Engineer: The target is a DNA-binding MarR family transcriptional regulator from Eubacteriales: MEQKRGELLNQVWNLQNEAYDLMCEYDAMPHRYGECMLYQAEAHMIDLIALYPGITAADLAKVLRKTPSACSQTLRKLREKGLVEQLRNTANNRQYMLRLTESGQALYRDHSAFSADCQQRTFDRMAEFTEEELALYLRVQKRINEAYADDVRRSREHFT

The starting design is an 81-residue minibinder: RMLTQRELRNADKRVAERLIEMGVSEENTYEIQSVHLRNVLENVGKEVDVDEVVRVYSEVMNKLLGLTEEEVRRLIEEALR

Predicted complex (target, then binder):
Amino acid sequence: MEQKRGELLNQVWNLQNEAYDLMCEYDAMPHRYGECMLYQAEAHMIDLIALYPGITAADLAKVLRKTPSACSQTLRKLREKGLVEQLRNTANNRQYMLRLTESGQALYRDHSAFSADCQQRTFDRMAEFTEEELALYLRVQKRINEAYADDVRRSREHFT
Amino acid sequence: RMLTQRELRNADKRVAERLIEMGVSEENTYEIQSVHLRNVLENVGKEVDVDEVVRVYSEVMNKLLGLTEEEVRRLIEEALR
């Protein structure tokens, strides 16, 4: 009994680690959109700029929980690729608003379509599970996410 | 019900899409989303109560669109499904 429970918990733990490794591999792959190659971090910025028109670089850094410097470096690359432009904010002359260019909008649509297809393929693979089984998985995963969030908090306090 | 930051952003996307479907102007849709962006920024790193989301959206949607709190709550709940 206790040995079997421990074995199942270890298997859950190992699957979480495998999922993380696969997500990291996916995030490390560049994706081609026409003539542009983007990493997922760049695509995430484009998603936010599309969602919140007029978002500032400072707001973007805050939402992404990145340093202003790291965010500025990625934004510079996106501007160099012609995907994002800066607009002067007449109400706040110290901050630039961000907007997608026409090319950035086209890339956003392609990225969104690919993401939607990936999601649908995943949902199709779940067809064998009942609603009850899926609800159980949600409870387990939420508990695991709570443990991860606690580890993040404790690490932040311990190291800064 | 408490919402993670990911759930909140997904809901905001669906709200914007719904406003467009309802024929809301681009300008009004942007203003509504920018008001809620302020709520997002205030809650970075924590969960947000869905009642607070409804409250913030209700103030701006009532002013711009005449929607009642009940109508706003229904839109938010649909966006969360």

How does it sit?

Analyst: From the binder's first helix, D12 lies against target L51 and Y52 and hydrogen-bonds to Y52. Along its second helix, Y30 rests on target P53, L37 on Y52 and I55, and L41 on D59 and K62. Binder V44, in a loop, meets target K62 and R65. All structures and outcomes here are computed, not measured.

Engineer: Binder V40 grazes target Y52 and V63, beside L41 on D59 and K62. What does V40W/L41Y do?

Analyst: It scores far below the starting design, which remains our baseline, the best design so far. No reliable pose emerges. Two large aromatic rings may crowd the interface, but their effects cannot be separated.

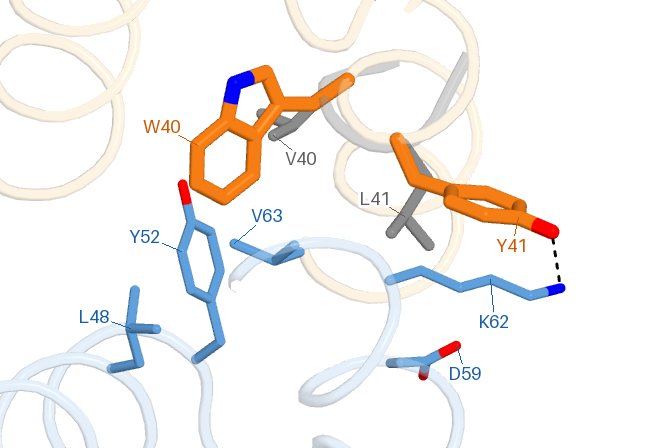
V40W/L41Y near target Y52, D59, K62 and V63, with old side chains gray, new ones orange and target residues blue. In every panel, a dashed line is a polar contact in that particular model; the text goes by what most predictions agree on, which may be fewer bonds.

Engineer: And R9I, in the first helix? The arginine only brushes target L48, L51, Y52 and V63.

Analyst: That replacement is predicted to strengthen binding and joins the baseline. I9 settles against target L48, and binder Q5 gains a hydrogen bond to the backbone of target V63. This largely nonpolar patch probably suits a compact hydrophobic side chain better than a long, charged one.

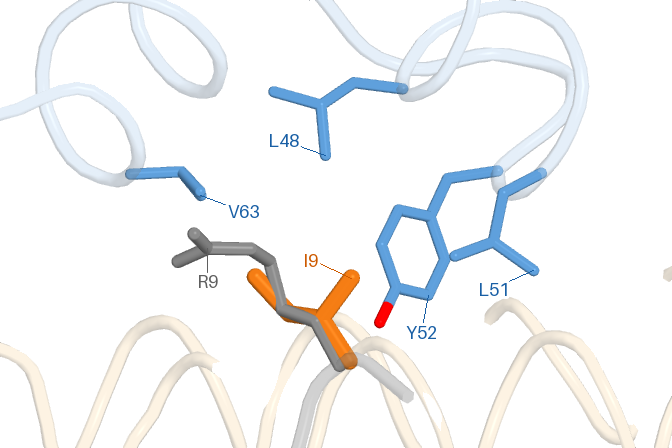
R9I with target L48, L51, Y52 and V63.

Engineer: What about L37I/L41K? Those leucines cover target Y52 and I55, and D59 and K62, respectively.

Analyst: The mutant scores far below the baseline and cannot be placed with confidence. Isoleucine branches closer to the backbone, and lysine brings a charge near both target D59 and K62. Either could disturb the fit.

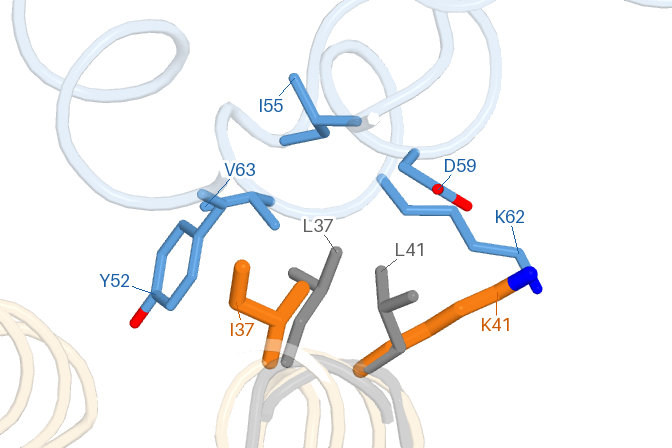
L37I/L41K laid onto the baseline pose, near target Y52, I55, D59 and K62.

Engineer: Binder I9 now rests on target L48. How does I9P fare?

Analyst: It is predicted to weaken binding, so I9 stays. Proline only skims target L51 and Y52, and binder Q5 loses its hydrogen bond. New ones form from binder K13 to target S112, and from binder Y30 and Q33 to the target backbone at P53 and L51. They apparently cannot offset the lost contacts and proline's tendency to disrupt helices.

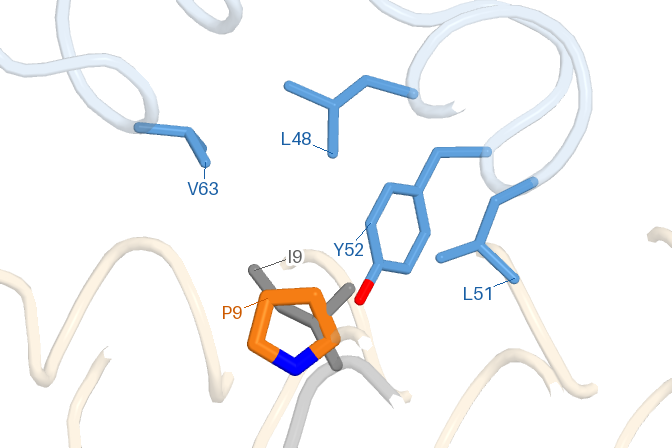
I9P with target L48, L51, Y52 and V63.

Engineer: Binder K13 lies against target L51, and L37 against Y52 and I55. What happens with K13S/L37T?

Analyst: This pair scores below the baseline. The binder adopts a different pose, in which S13 has no stable contact, while T37 keeps the leucine's partners and hydrogen-bonds to the backbone of target P53. Both new residues favor helices less than the old ones, which may contribute.

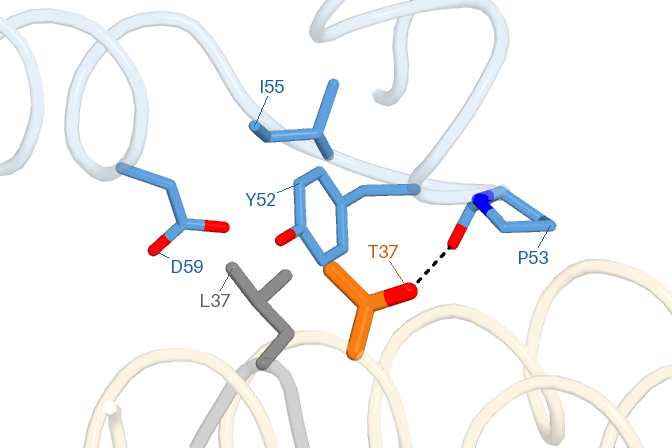
L37T with target Y52, P53, I55 and D59.

Engineer: And K13A/S34Q? That changes the same lysine on target L51, plus a second-helix serine that just reaches target P53.

Analyst: It scores above the baseline, and both replacements carry forward. A13 still touches target L51, and Q34 hydrogen-bonds to the backbone of target P53. Binder Q33 also gains packing against target P53, and binder V40 against V63. Glutamine's reach and alanine's preference for helices may both help, though neither is tested alone.

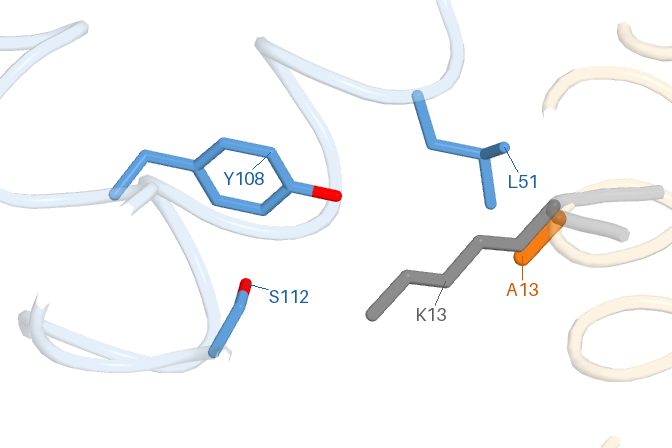
K13A with target L51, Y108 and S112.

Engineer: With binder Y30 on target P53 and V40 on target V63, what does Y30I/V40Y give?

Analyst: The pair is predicted to weaken binding and is dropped. Both positions keep their partners, and binder Q5 gains a hydrogen bond to target R65, but binder A13 loses target L51. The altered side-chain sizes may shift how the first helix sits.

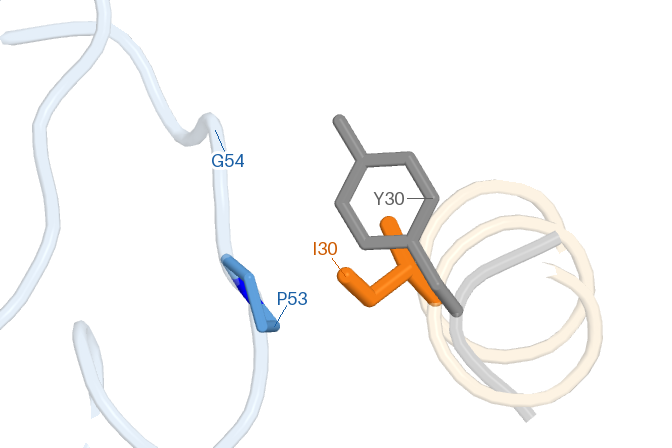
Y30I beside target P53 and G54.

Engineer: Binder Q33 touches target P53 and hydrogen-bonds to the backbone of L51. How about Q33V?

Analyst: It scores about level with the baseline, so Q33 stays. Valine gives up those contacts and leans on target Y52 instead. That nonpolar contact may compensate for the missing hydrogen bond.

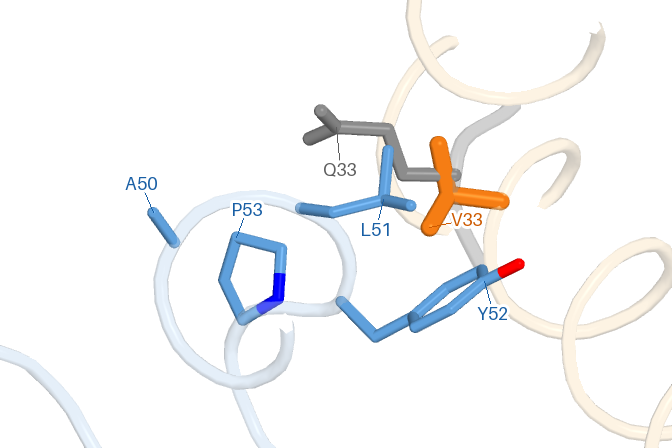
Q33V with target A50, L51, Y52 and P53.

Engineer: A16, in the binder's first helix, has no lasting contact with the target. What does A16I do?

Analyst: This mutant scores above the baseline and takes its place. I16 makes only glancing contact with target L51, while binder D12 loses its packing against target Y52. These contacts do not really explain the gain.

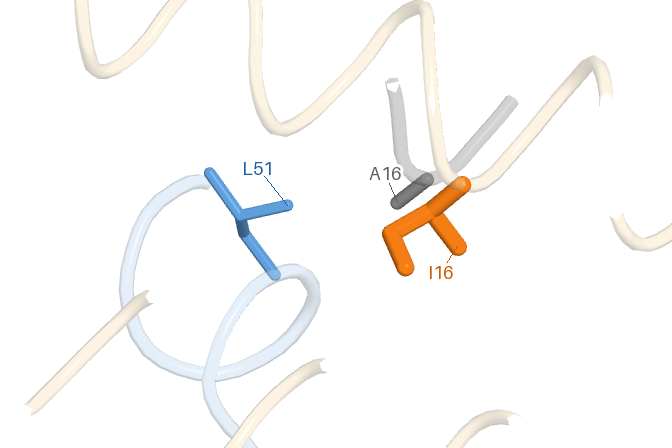
A16I beside target L51.

Engineer: N39, in the binder's second helix, also lacks a steady partner. And N39M?

Analyst: Predicted binding is essentially unchanged, and N39 is kept. Methionine finds no steady partner either, which probably explains why it matters so little.

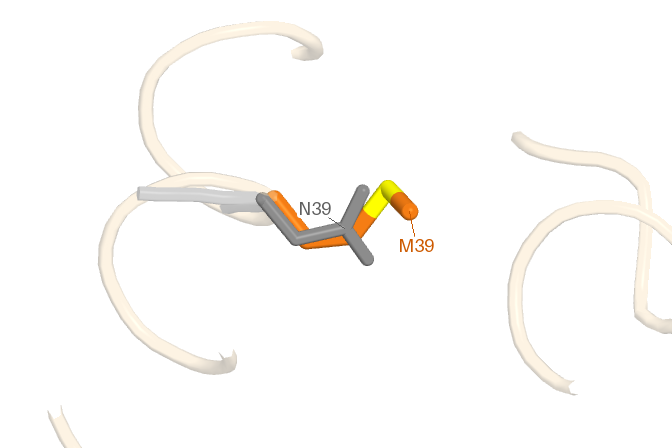
N39M, with no target residue close enough to draw.

Engineer: What about M2F, at a binder loop position with no regular target contact?

Analyst: It roughly ties with the baseline and is not adopted. The phenylalanine also stays unengaged, so its ring presumably adds nothing to the interface.

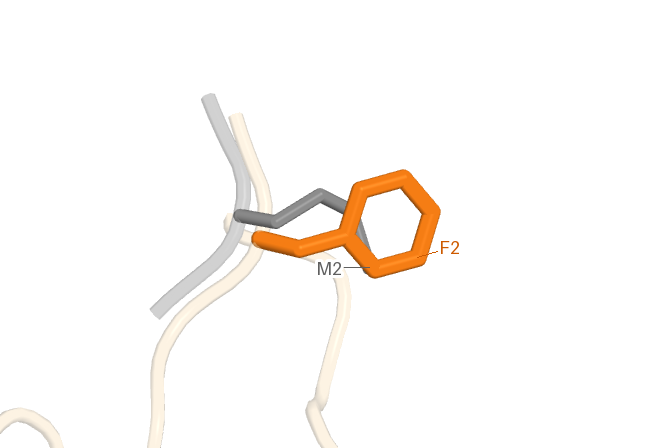
M2F, with no target residue within drawing range.

Engineer: Binder A13 sits against target L51. How does A13M compare?

Analyst: The two score about the same, and alanine stays. Methionine touches the same target leucine, suggesting that extra length is tolerated here but brings no benefit.

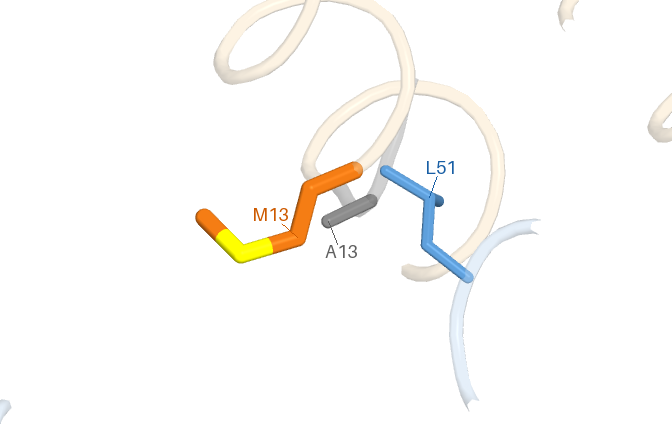
A13M beside target L51.

Engineer: And Q33L? The glutamine still contacts target P53 and bonds to the L51 backbone.

Analyst: That is predicted to weaken binding sharply, leaving no dependable pose. Losing the hydrogen bond is unlikely to be the whole cause, since valine loses it at little cost. Leucine's longer, forked shape may fit poorly, but that is an inference.

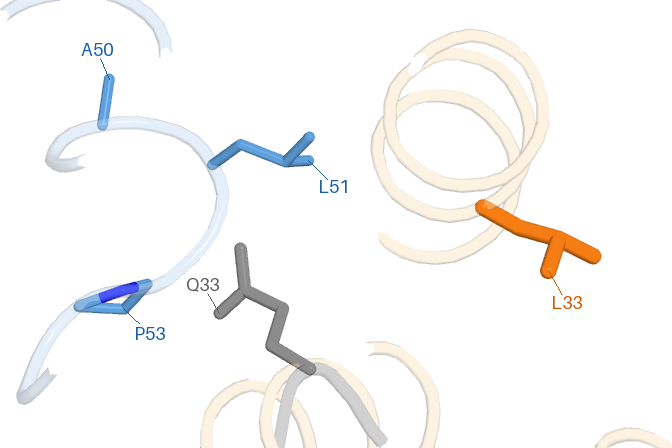
Q33L laid onto the baseline pose, near target A50, L51 and P53.

Engineer: Binder L37 lies across target Y52 and I55. What comes of L37K?

Analyst: It scores on a par with the baseline, which keeps leucine. Lysine retains both partners and hydrogen-bonds to the backbone of target P53. Binder D12 and V40 gain packing on target Y52, while D12 loses target L51 and binder L41 loses target K62. Lysine's hydrocarbon stem probably stands in for leucine, with the other changes balancing out.

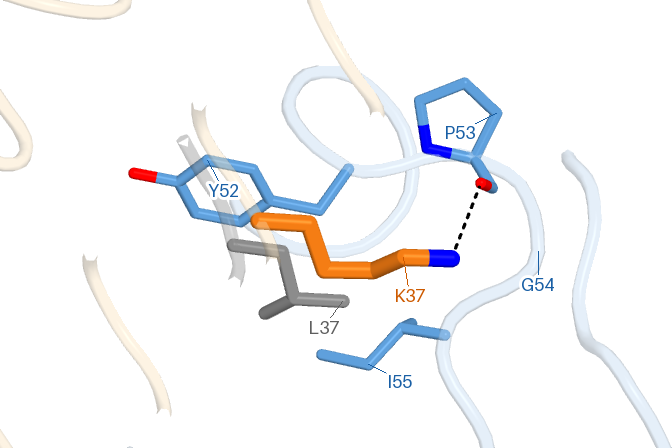
L37K with target Y52, P53, G54 and I55.

Engineer: What does L41F do, where the binder meets target D59 and K62?

Analyst: It scores far below the baseline. Phenylalanine touches the same two residues, and binder D12 and V40 even gain packing on target Y52, so the contacts leave the loss unexplained. A broad, rigid ring may match this surface less well than leucine.

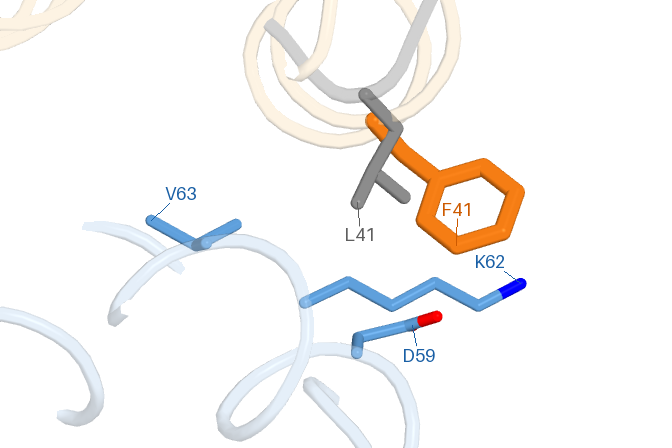
L41F with target D59, K62 and V63.

Engineer: Binder Q5 bonds to the backbone of target V63, and L41 remains on target D59 and K62. How about Q5W/L41E?

Analyst: Together they are predicted to weaken binding greatly, and the pose becomes uncertain. Tryptophan may not reproduce glutamine's hydrogen bond, and glutamate may be repelled by target D59. The blame cannot be divided between them.

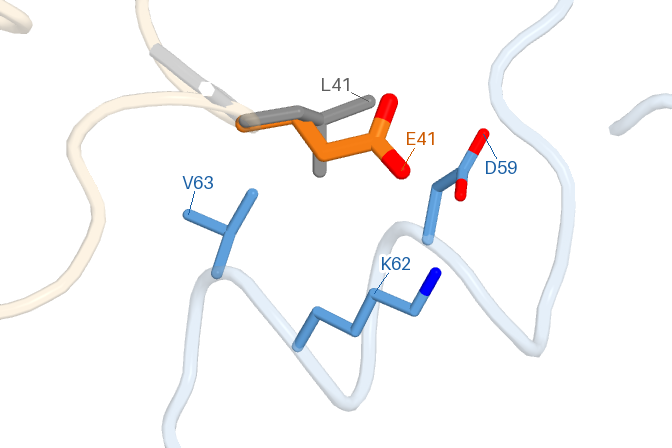
L41E laid onto the baseline pose, near target D59, K62 and V63.

Engineer: And Q34I/L41D? That changes the same leucine along with the glutamine bonded to the backbone of target P53.

Analyst: This mutant scores far below the baseline, with no trustworthy placement. Isoleucine's side chain cannot form that hydrogen bond, and aspartate would put a negative charge near target D59. Either or both could be responsible.

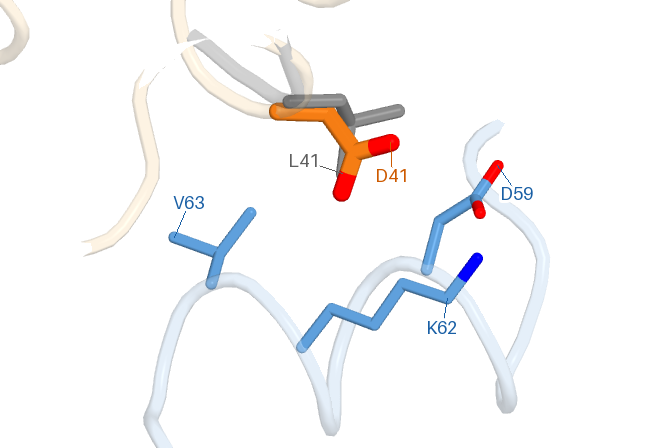
L41D laid onto the baseline pose, near target D59, K62 and V63.

Engineer: Which design ranks highest overall?

Analyst: The one carrying R9I/K13A/A16I/S34Q, which scores far above the start and has a confidently predicted interface. Its sequence is: RMLTQRELINADARVIERLIEMGVSEENTYEIQQVHLRNVLENVGKEVDVDEVVRVYSEVMNKLLGLTEEEVRRLIEEALR

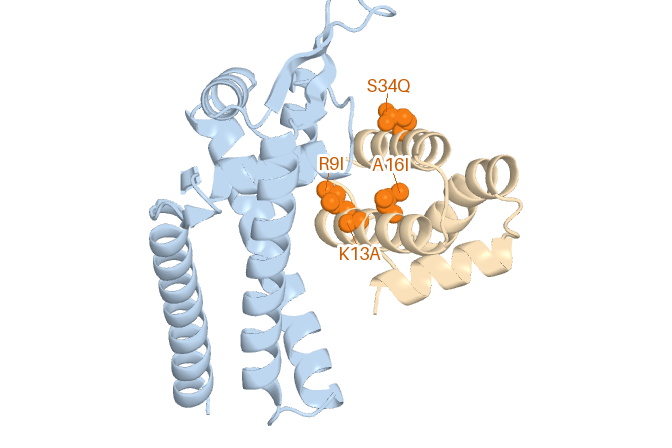
The whole final complex, with the target pale blue, the binder pale orange and the side chains that differ from the start as orange spheres.

Engineer: So what does this target want from a binder?

Analyst: The predictions favor nonpolar packing from two helices, supported by hydrogen bonds mostly to the target's backbone. On the binder's first helix, that means hydrophobic I9 on target L48 and alanine or methionine at 13 on target L51, with I16 nearby. Polar Q5 and D12 bond to the target's V63 backbone and Y52, respectively.

On the second helix, Y30 covers target P53, while Q33 and Q34 reach the target backbone at L51 and P53. Binder H36 and L37 meet target Y52, with L37 also on I55, and binder V40 meets target V63. Position 37 accepts lysine, and position 33 accepts valine.

The predictions disfavor proline at binder position 9 and leucine at 33. Aromatics at 40 are suspect, though they appear only in paired replacements. Leucine is the favored residue at 41, against target D59 and K62: every mutant that changes it scores far lower, although only L41F isolates that position.